# Fitting a minibinder to a Bacillus acyl-CoA thioesterase

The target, an acyl-CoA thioesterase from Bacillus: MFKHDIIVRSSEYDFFRPVNNANYLIYFEEARNQLYQIFNSSLKIKSWNLIIASIQCDFIHEVISTEKVTIYTWISQVGNTSFQVEHAIQDEHQNWIARGKVILAHFNFQLKNSIPLPKEIKHLLSEHNEEPNGIPKLRSKHTHHFILI

The starting minibinder, 94 residues long: GLKELVKKFYELFSFPLSFGYHFSSPEDYIEQAEKMIEELEELIEEFEDALDDNDNDDDDKEELERFIAMLYNARQLFQAAKSYAEFIAEAQNQ

Computed backbone of the complex, before any changes:
Amino acid sequence: MFKHDIIVRSSEYDFFRPVNNANYLIYFEEARNQLYQIFNSSLKIKSWNLIIASIQCDFIHEVISTEKVTIYTWISQVGNTSFQVEHAIQDEHQNWIARGKVILAHFNFQLKNSIPLPKEIKHLLSEHNEEPNGIPKLRSKHTHHFILI
Amino acid sequence: GLKELVKKFYELFSFPLSFGYHFSSPEDYIEQAEKMIEELEELIEEFEDALDDNDNDDDDKEELERFIAMLYNARQLFQAAKSYAEFIAEAQNQ
Repeated sequence: MFKHDIIVRSSEYDFFRPVNNANYLIYFEEARNQLYQIFNSSLKIKSWNLIIASIQCDFIHEVISTEKVTIYTWISQVGNTSFQVEHAIQDEHQNWIARGKVILAHFNFQLKNSIPLPKEIKHLLSEHNEEPNGIPKLRSKHTHHFILI
Repeated sequence: GLKELVKKFYELFSFPLSFGYHFSSPEDYIEQAEKMIEELEELIEEFEDALDDNDNDDDDKEELERFIAMLYNARQLFQAAKSYAEFIAEAQNQ
């Protein structure tokens, strides 16, 4: 499990802009950068091509944009060419505000297809499978699947 | 070349990704998401055309692939944002 604190900053340009659904997706993507760093440090590959194959987000509680939130990230499933990342967001008051689930595919542009995850990476991902206590269940039936070209 | 494409990439992302930060309805949000998706698709095509160019060396091809992956992921994020706004619009009709 990874833990990432983000301060949702009010800037003079952001005072007039409520937080929207795209911001949650942006926060999830930022939290996944910790996973990408594991790939970069463990494999001496200059380029990492992880493509979003599906995404799901459950909005539980509306967030006002001027507070610190904590994003929990863990690996709930590891497949041959893809893995499942889950997220949960908690505000400063211990309220759960959102859940996320993302399937990431290891993609090769020359083959135009998913390729196997390295064995060492599969083991590393499996070590980060612990979820936070007391998180709400994923109940959204709204999942978006993407065609990988 | 690659420098010109990278400049276009950063120009597209020089504004906050929180498009629809001031929108009047889920329908307005959907329209803004569609516009962003169109811009991303145009830029993806330019990067993919550059990737197919035989004049690029291996380091340039790897860099192009990295940007294409980022553009794909950005497109998927905005497609998901559009889908959630469509869900909200449906809920408002109930």

The site combines a target helix carrying Leu25, Ile26 and Glu29 with strand residues from Asn49 to Phe59 and loops bearing Phe109 and His142. The binder's third helix lies across it, placing Leu77 against the target helix and hydrogen bonding to the target backbone through Asn73 and Tyr84.

All structures and outcomes here are computed, not measured. Each round mutates the baseline, the best binder design so far.

## 1. Leu17Glu and Asn73Leu

Modelling Leu17Glu with Asn73Leu suggests much poorer binding. In the baseline, loop residue Leu17 rests on target Ile26, and Asn73 hydrogen bonds to the backbone of target Leu50 and Ile52. The variant has no reliable placement. Charging a nonpolar contact or removing the bonding amide could each be responsible.

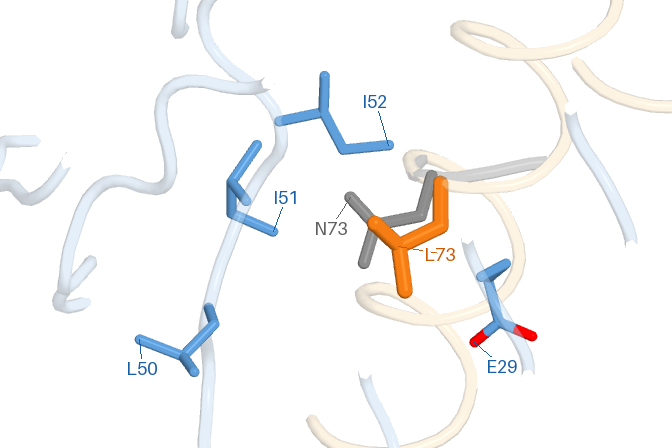
Asn73Leu overlaid on the baseline pose, with the old side chain gray, the new one orange, and target Glu29, Leu50, Ile51 and Ile52 blue. Throughout, dashed lines are the polar contacts of just the one model drawn; only those that persist from model to model count as bonds in the text.

## 2. Ala74Phe and Ala81Met

With Ala74Phe and Ala81Met, both in the third helix, predicted recognition improves, and the pair is carried forward. Phe74 reaches target Glu29, where alanine had no lasting contact. Met81 settles against target Ala22, Leu25 and Ile26, a patch that alanine only grazed. Fuller nonpolar packing probably helps, though neither mutation can be credited alone.

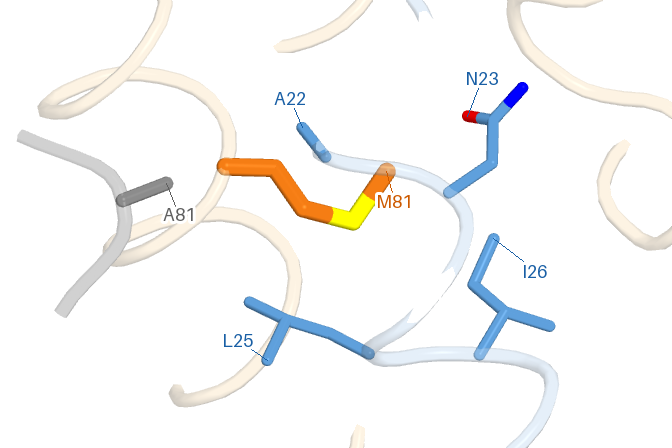
Ala81Met beside target Ala22, Asn23, Leu25 and Ile26.

## 3. Phe74Glu

For Phe74Glu, the computed verdict is an improved binder, which becomes the baseline. The local contacts do not explain this, since a ring lying against target Glu29 gives way to a like charge. Elsewhere, binder Ser24, Pro26 and Ala69 gain contacts with target Arg17, Val19 and Asn49, while some contacts with target Ile52 disappear.

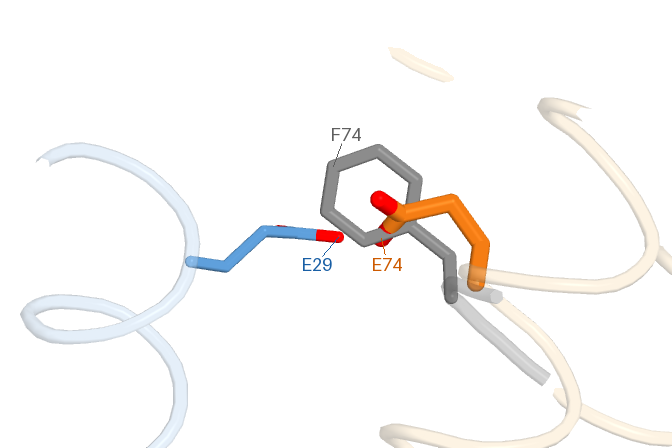
Phe74Glu beside target Glu29.

## 4. Leu77Val and Gln92Met

Taken together, Leu77Val and Gln92Met are predicted to disfavor binding strongly. Leu77 spans target Leu25, Ile26 and Glu29, while Gln92, near the helix end, brushes target Pro18. The variant docks differently, with Val77 on target Leu25 and His144, and Met92 on target Phe107 and Phe109. Valine may underfill the original site, or methionine may favor a competing patch.

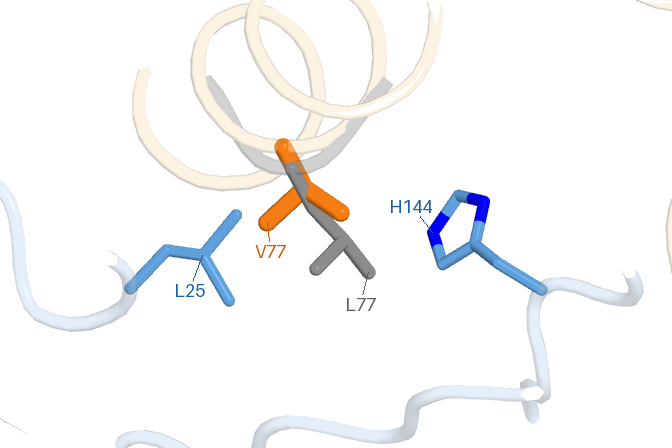
Leu77Val near target Leu25 and His144, with the baseline overlaid on the variant's pose.

## 5. Gln76Leu and Leu77Ile

With Gln76Leu and Leu77Ile, the modelled grip is about as tight as before, so the baseline stands. Leu76 keeps glutamine's contact with target Ile52 but loses target Phe146. Ile77 still meets target Leu25 and Glu29, trading target Ile26 for Ile52. Retaining leucine's size and nonpolar character may make this exchange tolerable.

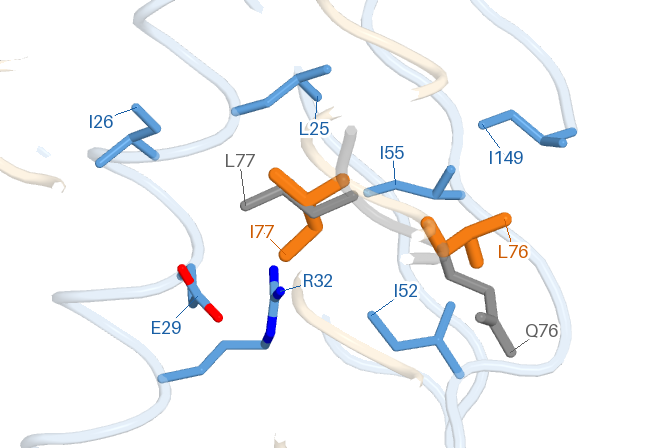
Gln76Leu and Leu77Ile among target residues including Leu25, Ile26, Glu29 and Ile52.

## 6. His22Glu and Ser83Val

When it comes to His22Glu and Ser83Val, predicted binding gets much worse. Loop residue His22 skims target Arg9, Asp14 and Asn20, and Ser83 hydrogen bonds to target His144. No dependable pose emerges for the variant. Valine cannot make serine's bond, and glutamate may be repelled by target Asp14.

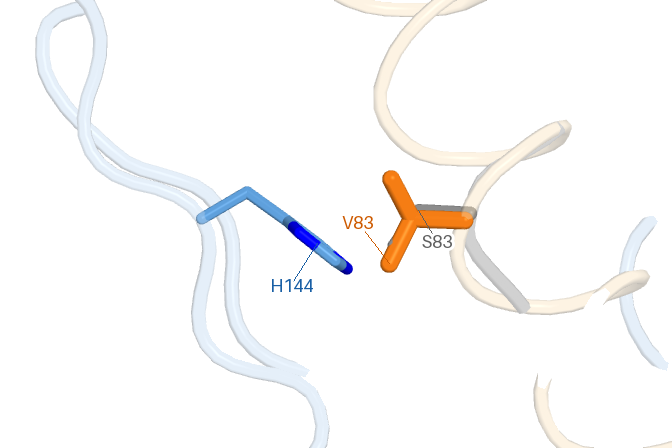
Ser83Val overlaid on the baseline pose beside target His144.

## 7. Ile88Val

Modelling Ile88Val suggests essentially unchanged binding, and isoleucine stays. Late in the third helix, both side chains lie against target Pro18 and Val19, so the extra carbon seems to add little in this baseline.

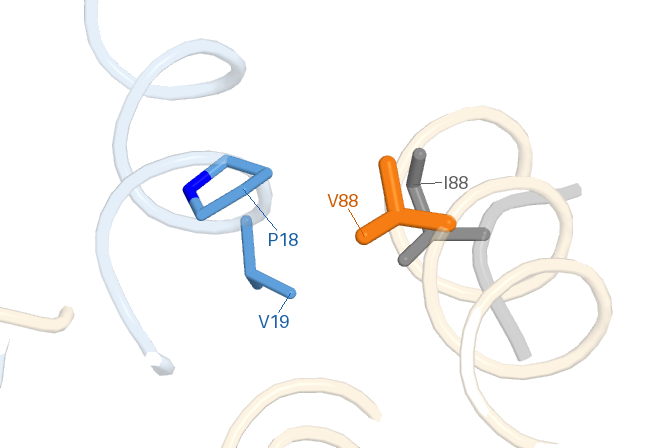
Ile88Val beside target Pro18 and Val19.

## 8. Glu65Met and Tyr84Asp

In the variant carrying Glu65Met and Tyr84Asp, predicted recognition is far poorer. Glu65 touches target Phe109 and hydrogen bonds to target Gln110. Tyr84 nestles among target Val19, Asn21, Ala22, Phe59 and His142, bonding to the backbone of target Pro18. The variant cannot be placed with confidence. Swapping this broad ring for a short acid is a plausible cause, but methionine also forfeits a hydrogen bond.

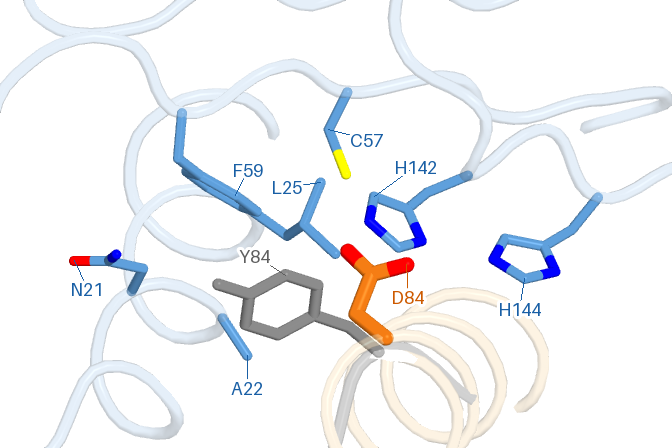
Tyr84Asp overlaid on the baseline pose near target Asn21, Ala22, Cys57, Phe59 and His142.

## 9. Gly20Met and Met81Trp

For Gly20Met with Met81Trp, the computed verdict is a severely impaired binder. The baseline's Gly20 backbone bonds to target Asn23, and Met81 covers target Ala22, Leu25 and Ile26. The variant finds no convincing fit. The loop may need glycine's flexibility, and rigid tryptophan may be too bulky to replace methionine.

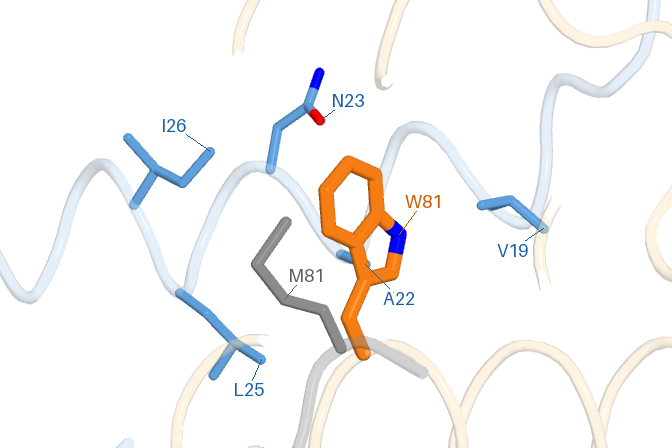
Met81Trp near target Val19, Ala22, Asn23, Leu25 and Ile26.

## 10. Glu65Arg and Ala80Val

As a pair, Glu65Arg and Ala80Val are expected to weaken binding greatly. Arg65 loses glutamate's hold on target Phe109 and Gln110. Ala80 sits against target Ile55 and His144, whereas Val80 meets target Leu25 in a shifted pose. Either the charge reversal or crowding at position 80 could displace the helix.

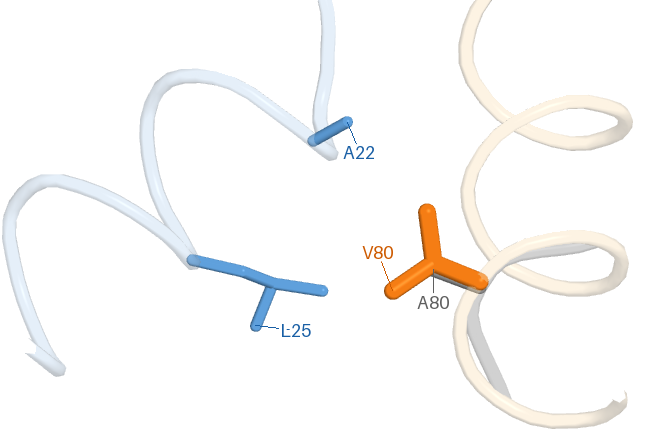
Ala80Val near target Ala22 and Leu25, with the baseline overlaid on the variant's pose.

## 11. Arg66Ser and Ser83His

With Arg66Ser and Ser83His, the modelled grip is looser than before. Arg66 leans on target Ser47, while the shorter serine scarcely reaches target Asn49. His83 gives up the hydrogen bond to target His144 without finding another steady partner. Both losses along the third helix may contribute.

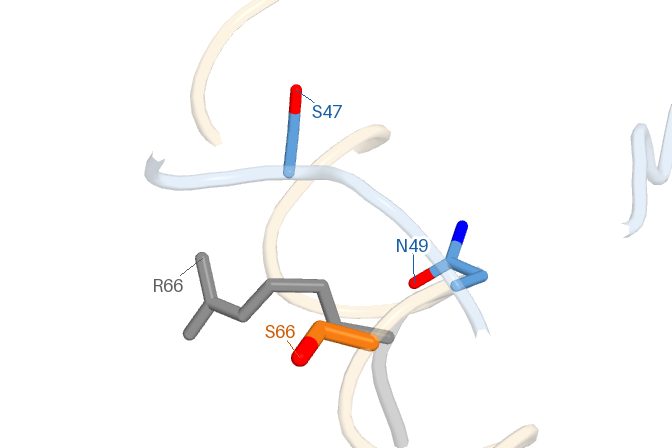
Arg66Ser beside target Ser47 and Asn49.

## 12. Tyr29Phe

With Tyr29Phe, in the second helix, predicted binding gets worse. The ring still covers target Val19 and Ala22, but the hydrogen bond to target Asn23 is gone. Because only a hydroxyl is removed, that bond is the likeliest explanation.

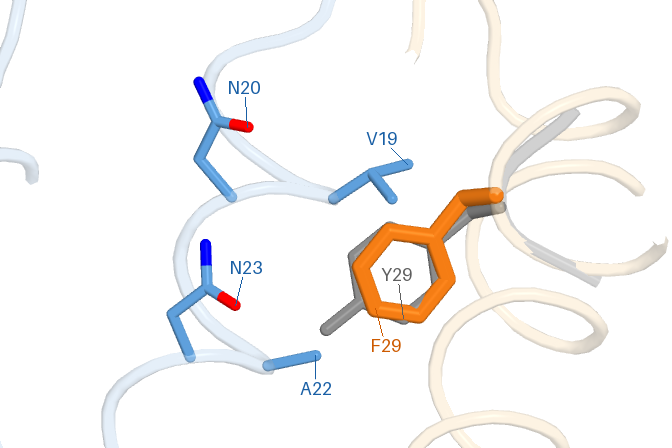
Tyr29Phe beside target Val19, Asn20, Ala22 and Asn23.

## 13. His22Tyr and Ala85Leu

Modelling His22Tyr with Ala85Leu suggests much poorer binding. Both positions turn glancing contacts into closer ones, Tyr22 with target Tyr13 and Leu85 with target Val19. However, the binder shifts, and its Tyr29 loses target Ala22 and Asn23. The added bulk seems to come at the expense of the existing fit.

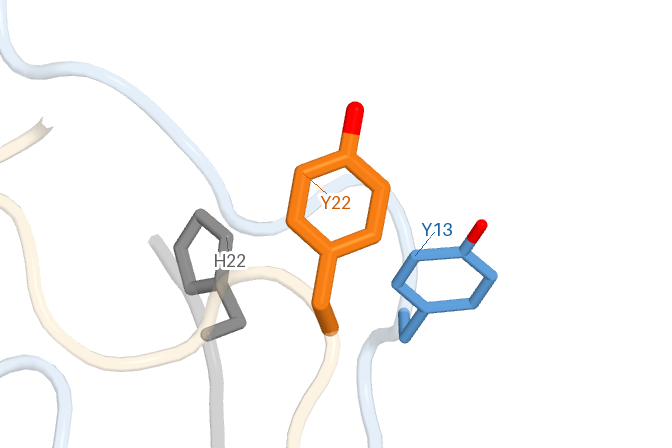
His22Tyr near target Tyr13, with the baseline overlaid on the variant's pose.

## 14. Ala69Pro

Taken on its own, Ala69Pro is predicted to disfavor binding. Proline keeps alanine's contacts with target Asn49 and Phe109, but binder Glu65, one turn earlier, loses the latter. Lacking a backbone amide hydrogen, proline probably disturbs the third helix.

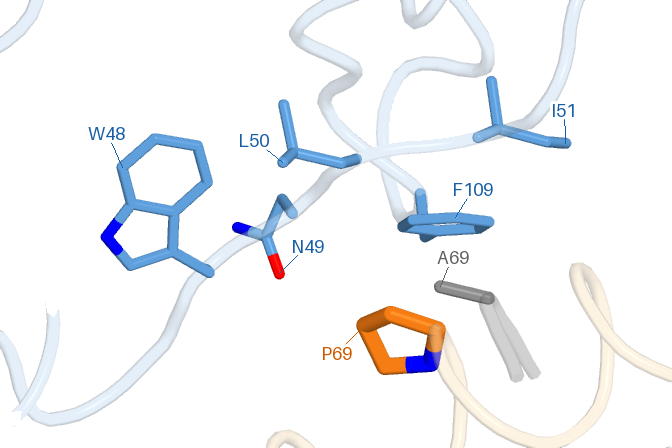
Ala69Pro near target Trp48, Asn49, Leu50, Ile51 and Phe109.

## 15. Met81Trp and Gln92Met

With Met81Trp and Gln92Met, the modelled grip is far looser. Met81's packing on the target helix and Gln92's light touch on target Pro18 give way to an uncertain placement. Tryptophan at 81 has now fared badly with different partners, which suggests crowding, but Gln92Met also features in round 4, so neither is isolated.

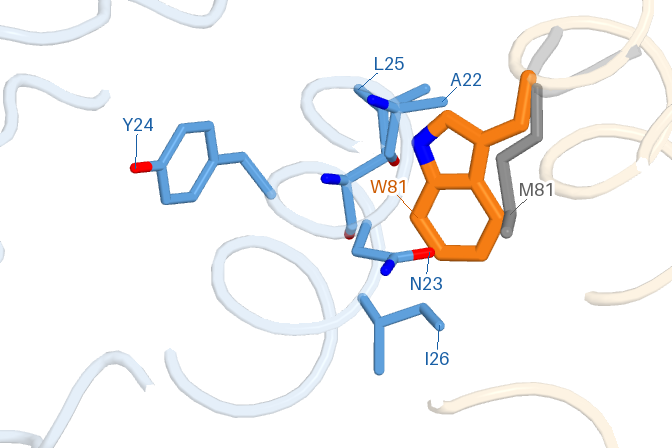
Met81Trp overlaid on the baseline pose near target Ala22 through Ile26.

## 16. Met70Lys and Phe87Glu

When it comes to Met70Lys and Phe87Glu, predicted binding gets better, and both join the baseline. Phe87 lay against target His142, and Glu87 now hydrogen bonds to it, a natural pairing for a carboxylate and an imidazole. Position 70, on the same helix, makes no lasting target contact before or after. The new bond is the more direct explanation, although lysine may help indirectly.

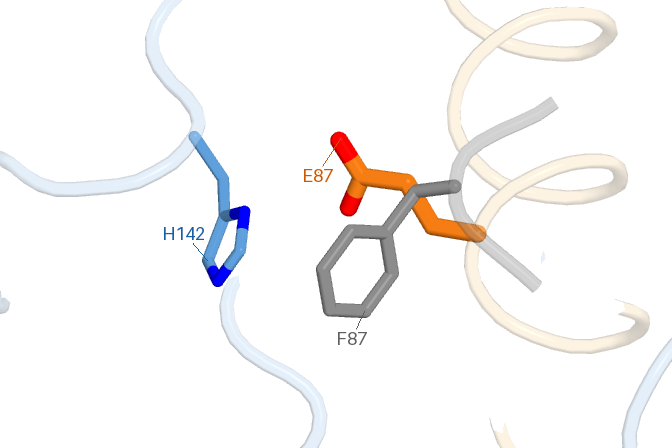
Phe87Glu beside target His142.

## 17. Ile88Val

In the Ile88Val variant of this baseline, predicted recognition is poorer. Ile88 now reaches target Phe59 as well as Pro18 and Val19, and valine keeps only the latter pair. That extra reach may explain why a mutation tolerated in round 7 now carries a cost.

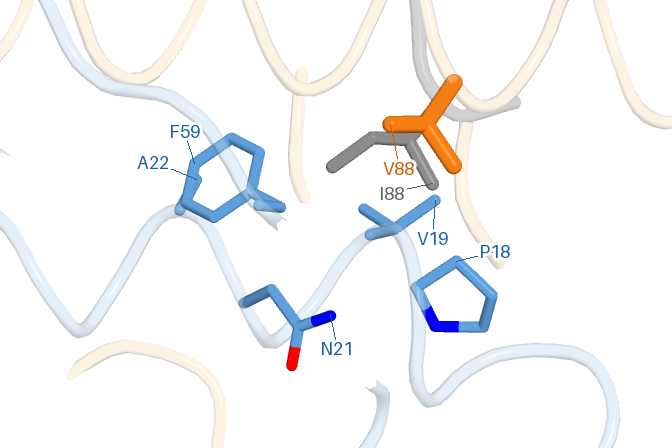
Ile88Val near target Pro18, Val19, Asn21, Ala22 and Phe59.

## What the target wants

The best design comes from round 16. It carries Met70Lys, Ala74Glu, Ala81Met and Phe87Glu, has a confidently modelled interface, and is predicted to bind far better than the start.

Its sequence: GLKELVKKFYELFSFPLSFGYHFSSPEDYIEQAEKMIEELEELIEEFEDALDDNDNDDDDKEELERFIAKLYNERQLFQAMKSYAEEIAEAQNQ

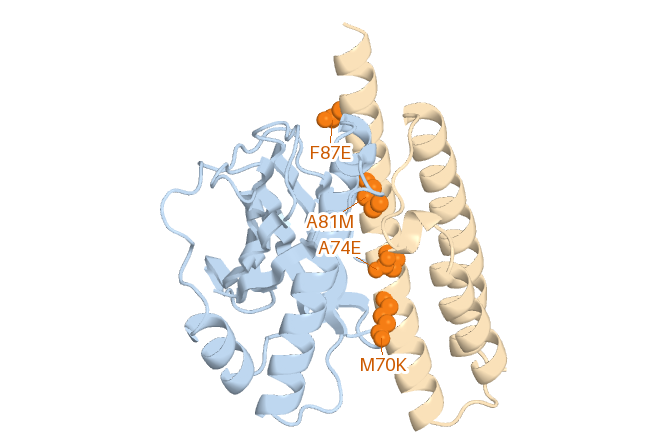
The final complex, with the target pale blue, the binder pale orange, and side chains that differ from the start as orange spheres.

The predictions favor a third helix with closely sized nonpolar side chains: leucine or isoleucine at 77 and methionine at 81 around target Leu25, alanine at 69 and 80, and isoleucine at 88 to reach target Phe59. Tyr84 supplies a broad aromatic contact.

They also favor well-placed polar groups. Binder Asn73, Gln76 and Tyr84 bond to the target backbone, Tyr29 and the Gly20 backbone to target Asn23, and Glu87 to target His142. Serine suits position 83, beside target His144. Glutamate outperforms phenylalanine at 74 for reasons the contacts leave unclear.

The predictions argue against proline at 69, removing the Tyr29 hydroxyl and shortening Ile88 once it reaches target Phe59. Less certainly, since these mutations come in pairs, they discourage extra bulk at 20, 80, 81, 83 and 85, a smaller residue at 77, and replacing Asn73 or Tyr84.